# Fitting a minibinder to a bacterial peroxiredoxin

This site on a bacterial thioredoxin-dependent peroxiredoxin poses a problem of mixed chemistry. Valine, proline, isoleucine and phenylalanine share the surface with charged side chains, hydroxyls and loop backbone. A binder has to cover the greasy parts while compensating any polar group it takes away from water.

The target sequence is: MKTRLPLALMSLLTFLFASARAHAEPLKVGDPAPAVTATTDAGTRIDLGDAYKKQRYTLVYFYPRAGTSGCTAQGCSLRDAYEELTRQGVAVFGVSTDDVAAQAKFKAEEHFPFTLLADPDRAVIKAFGVPVRSVPAIGEFAARQAFLIKDGKIVWADYKAKTDQQAADVLKVLAADKS

The starting design, a helical minibinder of 74 residues, is: DAKEEIREELRELMEKMKEARHDPEFREAYNILRDEFRRLMRNDDDDDDDTFDKMFDLLDKMKILYRKYLRKRQ

Folding the sequences together gives this model.
């Protein structure tokens, strides 16, 4: 005798699939910037909500994996422009799913003057709605996206952030905001 | 040119680890990255700056897989 799947179970499975497809989308211009607690490359905890208040602008950028060539180019772009970014009141945070040790190593090797956030639990990534791709055996990779924050709100978002042009793109946005 | 150098490195890595397609631990990762490689090589968006960044990201994933594959073979 074949048992039939109960209608309530089929409805529950349909509901679960619908809920899984209604996952968070990346934040948009005008959205409030997430007040999420993050772990720094030094292993300390910071409240990003408080961090946004310390500078006129905050750049939060996301990259697939610490220590890789594309992520190095992106970080080096920002490092090389850091005096100008700082002069314009921009704080910089880089985010990936890497742990504290990997972010600390990446920062030290490349001499990044800004903070990298270790987000293996995806707390920051989920708060910004940044997509993550999992590849079996090799790990999780956050999408390369960037967000500029002013007055606690997203004022610019780039869902296909560049590597070597990252700083130039941000400076262009700052110039447009000042006019 | 820099794009062609990256394409050649991608081809070389794919060849060096082609037997990974037969290893149960790495087969799925290999197939995913191979399919991404094939899509990038067929795509007519060479004018798109995103293509360059996509090739960097693929290259980085392939290097991670290759290091893990070599480690297992030792």
């Amino acid at each position: 005798m074949k048992t039939r799947l109960p209608l309530a179970l089929m409805s529950l499975l349909t509901f679960l699939f619908a809920s899984a497809r209604a996952h968070a989308e990346p934040l948009k211009v005008g959205d409030p910037a997430p007040a999420v607690t993050a772990t720094t490359d030094a292993g300390t905890r910071i409240d990003l909500g408080d961090a946004y208040k310390k500078q006129r602008y905050t750049l939060v950028y996301f990259y697939p994996r610490a220590g890789t060539s594309g992520c190095t180019a992106q970080g080096c772009s920002l490092r090389d422009a850091y005096e100008e970014l700082t002069r314009q009141g921009v704080a910089v945070f880089g985010v990936s799913t890497d742990d504290v040790a990997a972010q600390a190593k990446f920062k030290a090797e490349e001499h990044f003057p800004f903070t990298l956030l270790a987000d293996p639990d995806r707390a920051v990534i989920k708060a910004f709605g940044v997509p993550v791709r999992s590849v079996p055996a090799i790990g999780e990779f956050a999408a390369r996206q960037a967000f500029l924050i002013k007055d606690g709100k997203i004022v610019w978002a780039d869902y296909k952030a560049k590597t070597d042009q990252q700083a130039a793109d941000v400076l262009k946005v700052l110039a447009a905001d000042k006019s | 040119d820099a794009k062609e150098e990256i394409r050649e490195e991608l081809r070389e890595l794919m060849e060096k680890m082609k037997e990974a397609r037969h290893d149960p631990e790495f087969r799925e990762a290999y197939n995913i990255l191979r399919d991404e490689f094939r899509r990038l090589m067929r795509n007519d968006d060479d004018d798109d700056d995103d293509t360059f960044d996509k090739m960097f990201d693929l290259l980085d994933k392939m290097k991670i897989l290759y290091r893990k594959y070599l480690r297992k073979r030792q």

All structures and binding outcomes here are computed predictions, not measurements. Substitutions are always in the binder, and each mutant is compared with the baseline, the best design up to that point.

## Phe56 to Arg, Lys61 to Leu

Consider arginine in place of Phe56 and leucine in place of Lys61, both on helix 3. Predicted affinity rises relative to the starting design.

Phe56 rests against target Ser69, whereas arginine lies on target Gly70, hydrogen-bonds to target Thr163 and forms a salt bridge with target Asp164. Leu61 gives up the lysine's contact with target Ile138 but stays on target Phe141, a natural partner for a nonpolar side chain. Either substitution could account for the gain, and both enter the baseline.

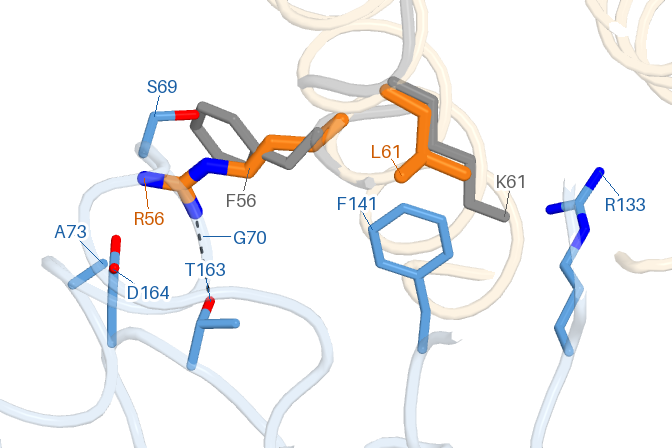
Arginine in place of Phe56 and leucine in place of Lys61 near target Gly70, Phe141, Thr163 and Asp164, with old side chains gray, new ones orange and target residues blue. Dashes in these pictures mark polar contacts in a single prediction; the description keeps to bonds found in a majority of the models.

## Ile32 to Leu, Asp60 to Phe, Leu61 to Val

With leucine in place of Ile32, phenylalanine in place of Asp60 and valine in place of Leu61, binding is expected to be far looser than the baseline's.

No reliable complex emerges, so only the old contacts can guide us. Asp60 hydrogen-bonds to target Ser69 and to the target backbone at Ser69 and Gly70. A phenyl ring cannot do that, which makes it the main suspect, although the two milder substitutions may contribute.

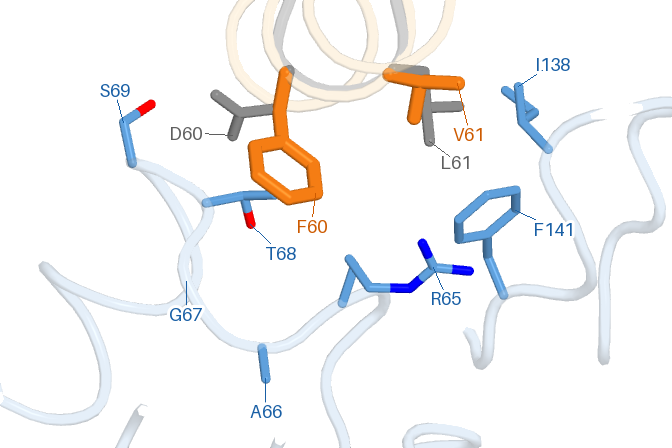
Phenylalanine in place of Asp60 and valine in place of Leu61, laid onto the earlier design's pose beside target Thr68, Ser69 and Phe141.

## Glu25 to Ser, Glu36 to Gly, Arg56 to Asn

Carrying serine in place of Glu25, glycine in place of Glu36 and asparagine in place of Arg56, the binder forms a weaker predicted interaction than the baseline.

Glycine removes the salt bridge from helix 2 to target Arg133. Asn56 hydrogen-bonds to target Ser69 but no longer reaches the target's Thr163 and Asp164. Loop position 25 only grazes the target either way, so the two lost charge pairs are the likelier cause.

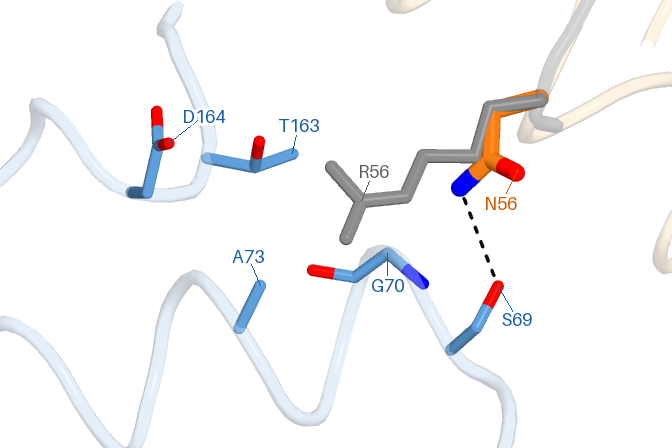
Asparagine in place of Arg56, with target Ser69, Gly70, Thr163 and Asp164.

## Glu36 to Val, Asp60 to Phe

For valine in place of Glu36 and phenylalanine in place of Asp60, the prediction is that binding falls sharply.

The binder cannot be placed with confidence. Two carboxylates are gone, one that pairs with target Arg133 and one that holds the target's Ser69 and Gly70. Losing Glu36 in the previous mutant is less damaging, which again casts suspicion on Phe60.

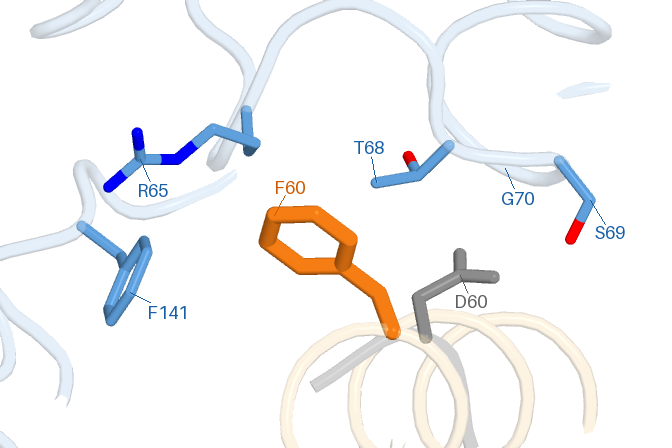
Phenylalanine in place of Asp60, with target Thr68, Ser69 and Gly70.

## Ala29 to Gly, Ile32 to Gln, Asp49 to Pro

The mutant with glycine in place of Ala29, glutamine in place of Ile32 and proline in place of Asp49 earns a favorable computed verdict.

Ile32, on helix 2, simply leans on target Pro136. Glutamine lies against target Val135, and its amide, both donor and acceptor, hydrogen-bonds to target Arg133 and the backbone of target Ser134. Binder Leu61 also gains contact with that arginine. Gly29 remains marginal and Pro49 has no steady partner, so glutamine offers the most visible explanation, though effects on helix shape are possible. All three join the baseline.

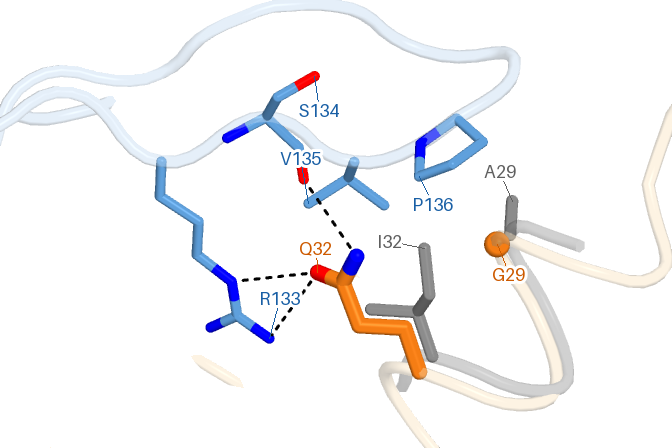
Glutamine in place of Ile32 and glycine in place of Ala29, along target Arg133 to Pro136.

## Glu28 to Ala, Glu36 to Asp, Arg67 to Lys

Take alanine in place of Glu28, aspartate in place of Glu36 and lysine in place of Arg67. Modelled affinity is about level with the baseline.

Alanine still meets target Pro136, the shorter acid still pairs with target Arg133, and position 67 makes no lasting contact. Charge seems to matter more than length at position 36. None of these is kept.

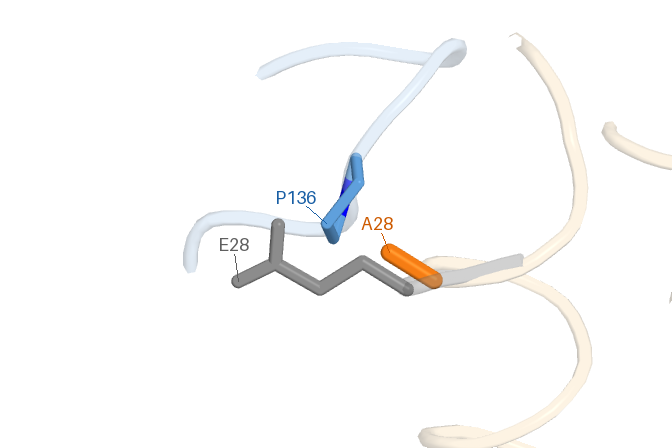
Alanine in place of Glu28, beside target Pro136.

## Gln32 to Val, Asp48 to Tyr, Asp57 to Arg

With valine in place of Gln32, tyrosine in place of Asp48 and arginine in place of Asp57, the complex is predicted to be much looser.

There is no trustworthy pose to inspect. In the baseline, Asp57 forms a salt bridge with target Arg144, so arginine here plausibly turns attraction into repulsion. Valine also cannot make the hydrogen bonds of Gln32, while the loop residue Asp48 has no steady contact to lose.

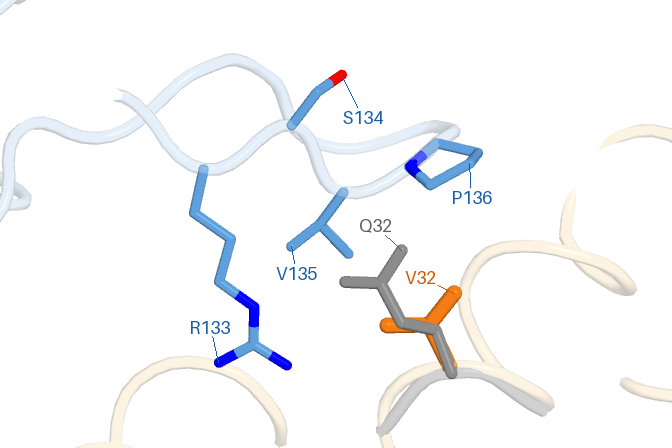
Valine in place of Gln32, with target Arg133, Ser134 and Val135.

## Glu28 to His, Leu33 to Tyr, Asp57 to Glu

Carrying histidine in place of Glu28, tyrosine in place of Leu33 and glutamate in place of Asp57, the binder makes a far weaker modelled interaction.

Again its position is uncertain. Tyrosine may be too bulky where Leu33 meets target Val135, and glutamate's extra methylene may misalign the salt bridge to target Arg144. Neither effect can be separated from that of histidine near target Pro136.

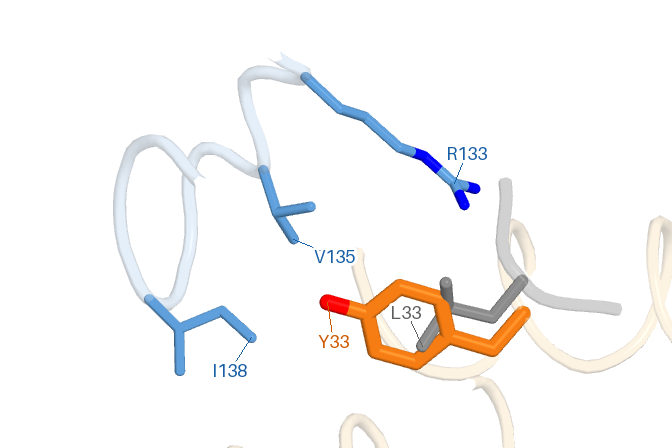
Tyrosine in place of Leu33, with target Arg133, Val135 and Ile138.

## Gly29 to Val, Asp50 to Tyr, Lys54 to Leu

The call for valine in place of Gly29, tyrosine in place of Asp50 and leucine in place of Lys54 is a steep drop in predicted binding.

Locally, each looks attractive. Val29 touches the target's Val135, Pro136 and Ile138, Tyr50 lies against target Lys160, and Leu54 removes a positive charge near that lysine. But binder Phe26 leaves target Ala137, and binder Gln32 and Leu33 both leave target Val135. The branched valine probably acts as a wedge, gaining contacts at its neighbors' expense.

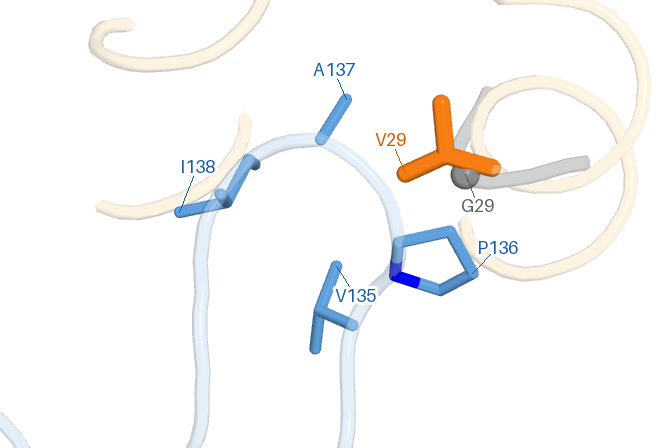
Valine in place of Gly29, with target Val135, Pro136, Ala137 and Ile138.

## Phe26 to Leu, Gln32 to Val, Leu65 to Phe

Leucine in place of Phe26, valine in place of Gln32 and phenylalanine in place of Leu65 are together computed to make little difference.

Leu26 only brushes target Ala137, Val32 loses the glutamine's hydrogen bonds, and Phe65 maintains contact with target Ile138. The contacts do not explain why these losses cost so little, though the larger ring might compensate. Gln32 is evidently replaceable in this setting. The baseline stays.

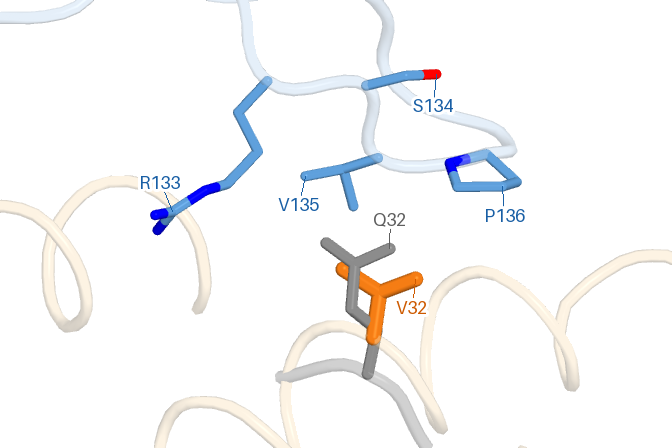
Valine in place of Gln32, beside target Ser134, Val135 and Pro136.

## Glu36 to Tyr, Asp50 to Glu, Asp57 to Tyr

Consider tyrosine in place of Glu36, glutamate in place of Asp50 and tyrosine in place of Asp57. Predicted affinity is lowered.

Tyr36 lies against target Arg133, and Glu50 pairs with target Lys160. Tyr57 reaches target Pro64 and hydrogen-bonds to the target backbone at Phe141 and Ala142. These gains apparently do not repay the lost salt bridges to the target's Arg133 and Arg144, along with binder Asp60's bond to the backbone of target Ser69.

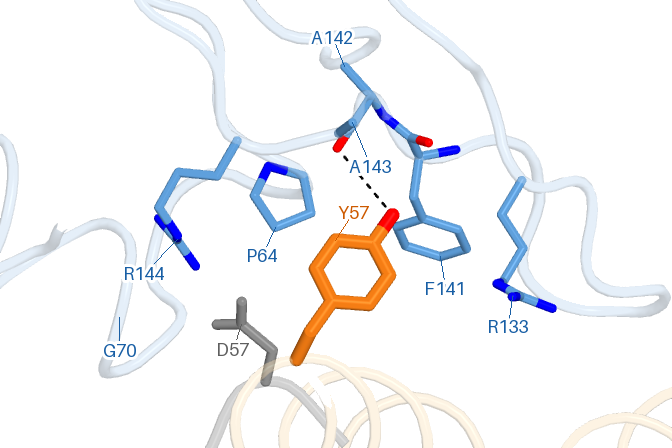
Tyrosine in place of Asp57, with target Pro64, Phe141, Ala142 and Arg144.

## Asp53 to Glu, Ile64 to Leu

With glutamate in place of Asp53 and leucine in place of Ile64, expected binding is hard to distinguish from the baseline's.

Glu53 keeps the hydrogen bond to target Thr163, adds another to its backbone and nestles against it. Leu64 stays on target Ile138 while trading target Arg65 for target Phe141. The two effects may be small or may cancel, and the pair is not adopted.

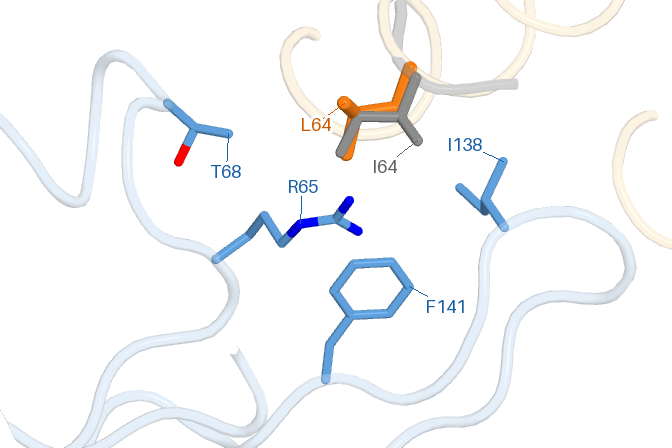
Leucine in place of Ile64, with target Arg65, Ile138 and Phe141.

## Glu36 to Val, Arg56 to Ile

Carrying valine in place of Glu36 and isoleucine in place of Arg56, the binder is predicted to hold the target more weakly.

Val36 merely skims target Arg133, with no charge to offer it. Ile56 hardly reaches the target's Ser69 and Gly70 and loses the hydrogen bond to target Thr163. Short, branched hydrocarbons seem poorly suited to these polar partners.

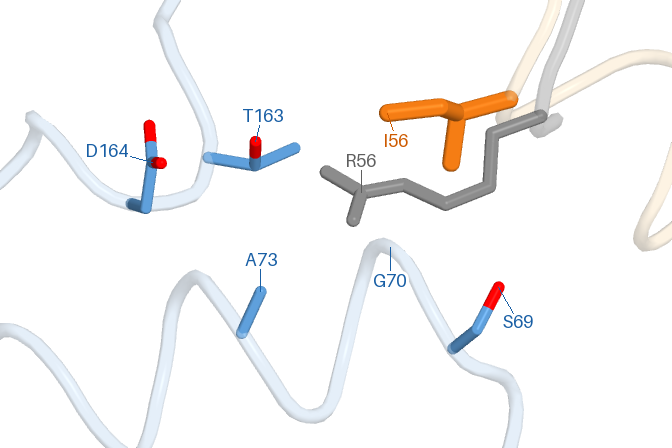
Isoleucine in place of Arg56, with target Ser69, Gly70 and Thr163.

## Glu19 to Pro, Ala20 to Leu, Asp53 to Glu

For proline in place of Glu19, leucine in place of Ala20 and glutamate in place of Asp53, the computed verdict is beneficial.

The longer acid again engages both side chain and backbone of target Thr163. Positions 19 and 20, on helix 1, have no steady target contact before or after. Since Glu53 brings no net gain alongside Leu64, either that leucine masks its benefit or the helix 1 substitutions help indirectly. All three pass into the baseline.

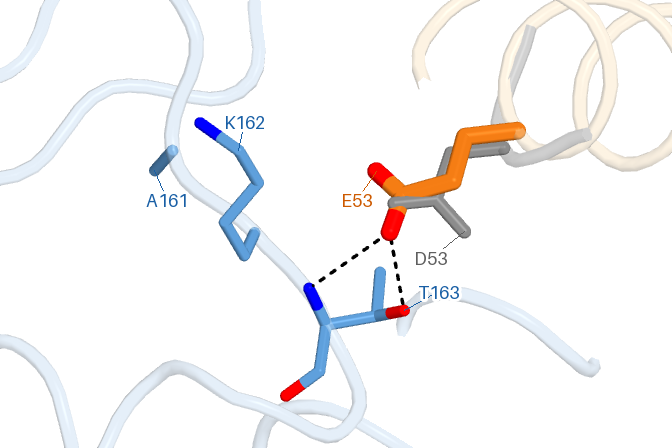
Glutamate in place of Asp53, with target Ala161, Lys162 and Thr163.

## Glu25 to Ala, Gln32 to Asp, Lys68 to Phe

Take alanine in place of Glu25, aspartate in place of Gln32 and phenylalanine in place of Lys68. Modelled affinity falls below the new baseline.

Asp32 forms a salt bridge with target Arg133 but lets go of the target's Ser134 and Val135. Phe68 still touches target Ile138, yet cannot donate the lysine's hydrogen bond to the backbone of target Ala137. Position 25 stays peripheral, so the lost backbone bonds are a reasonable explanation.

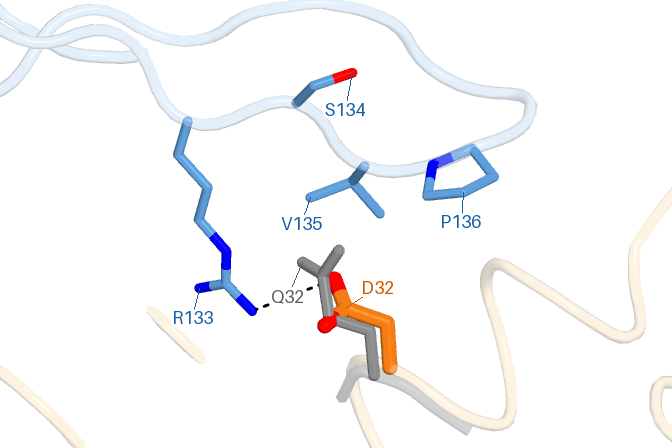
Aspartate in place of Gln32, with target Arg133, Ser134 and Val135.

## Leu33 to Met, Glu53 to Met, Leu61 to Ile

With methionine in place of both Leu33 and Glu53, and isoleucine in place of Leu61, the prediction is for looser binding.

Met33 and Ile61 keep their predecessors' partners. Met53 settles against target Lys162 and gives up both hydrogen bonds to target Thr163, while binder Gln32 loses its bond to target Arg133. The penalty probably lies in these polar losses.

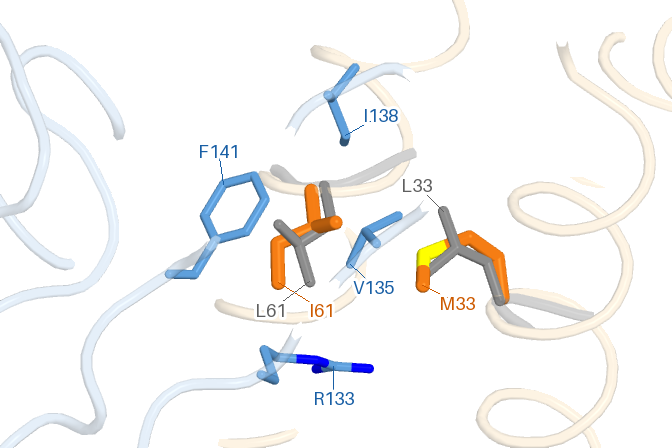
Isoleucine in place of Leu61 and methionine in place of Leu33, with target Arg133, Val135 and Phe141.

## Gln32 to Lys, Asp60 to Asn, Leu61 to Pro

Carrying lysine in place of Gln32, asparagine in place of Asp60 and proline in place of Leu61, the binder has a far weaker predicted interaction.

No dependable pose results, and all three are suspect. Lysine would bring positive charge toward target Arg133, asparagine neutralizes the group facing target Ser69, and proline may kink helix 3 in the middle of the interface.

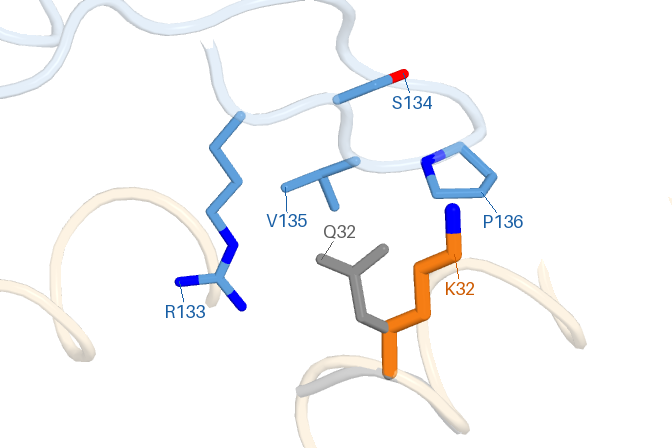
Lysine in place of Gln32, laid onto the earlier design's pose beside target Arg133 to Pro136.

## What this target asks of a binder

The best design carries Pro19, Leu20, Gly29, Gln32, Pro49, Glu53, Arg56 and Leu61. It is predicted to bind far better than the starting design, through a confidently modelled interface.

Its sequence is: DAKEEIREELRELMEKMKPLRHDPEFREGYNQLRDEFRRLMRNDDDDDPDTFEKMRDLLDLMKILYRKYLRKRQ

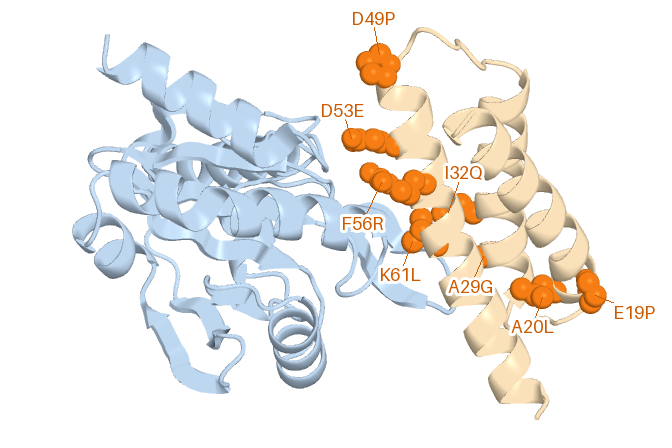
The final complex, with the target pale blue, the binder pale orange and side chains that differ from the start as orange spheres.

Because substitutions always come in groups, the preferences at single positions are inferences. On helix 3, the predictions favor a polar stretch followed by a nonpolar one. Glu53 and Arg56 provide long, charged side chains for the target's Thr163 and Asp164, Asp57 pairs with target Arg144, and Asp60 hydrogen-bonds to target Ser69. Binder Leu61, Ile64 and Leu65 then cover the target's Ile138 and Phe141, and binder Lys68 bonds to the backbone of target Ala137.

On helix 2, they favor an acid at position 36 for target Arg133, leucine at 33 against target Val135, and a very small residue at 29. Glutamine suits position 32, although valine is tolerated in one combination.

The predictions argue against replacing Asp57 or Asp60, since every mutant that does so fares worse, usually much worse. They also disfavor shortening Arg56, removing the charge at 36, crowding positions 29 and 33, and trading hydrogen bonds to target Thr163 or Ala137 for hydrophobic contact alone.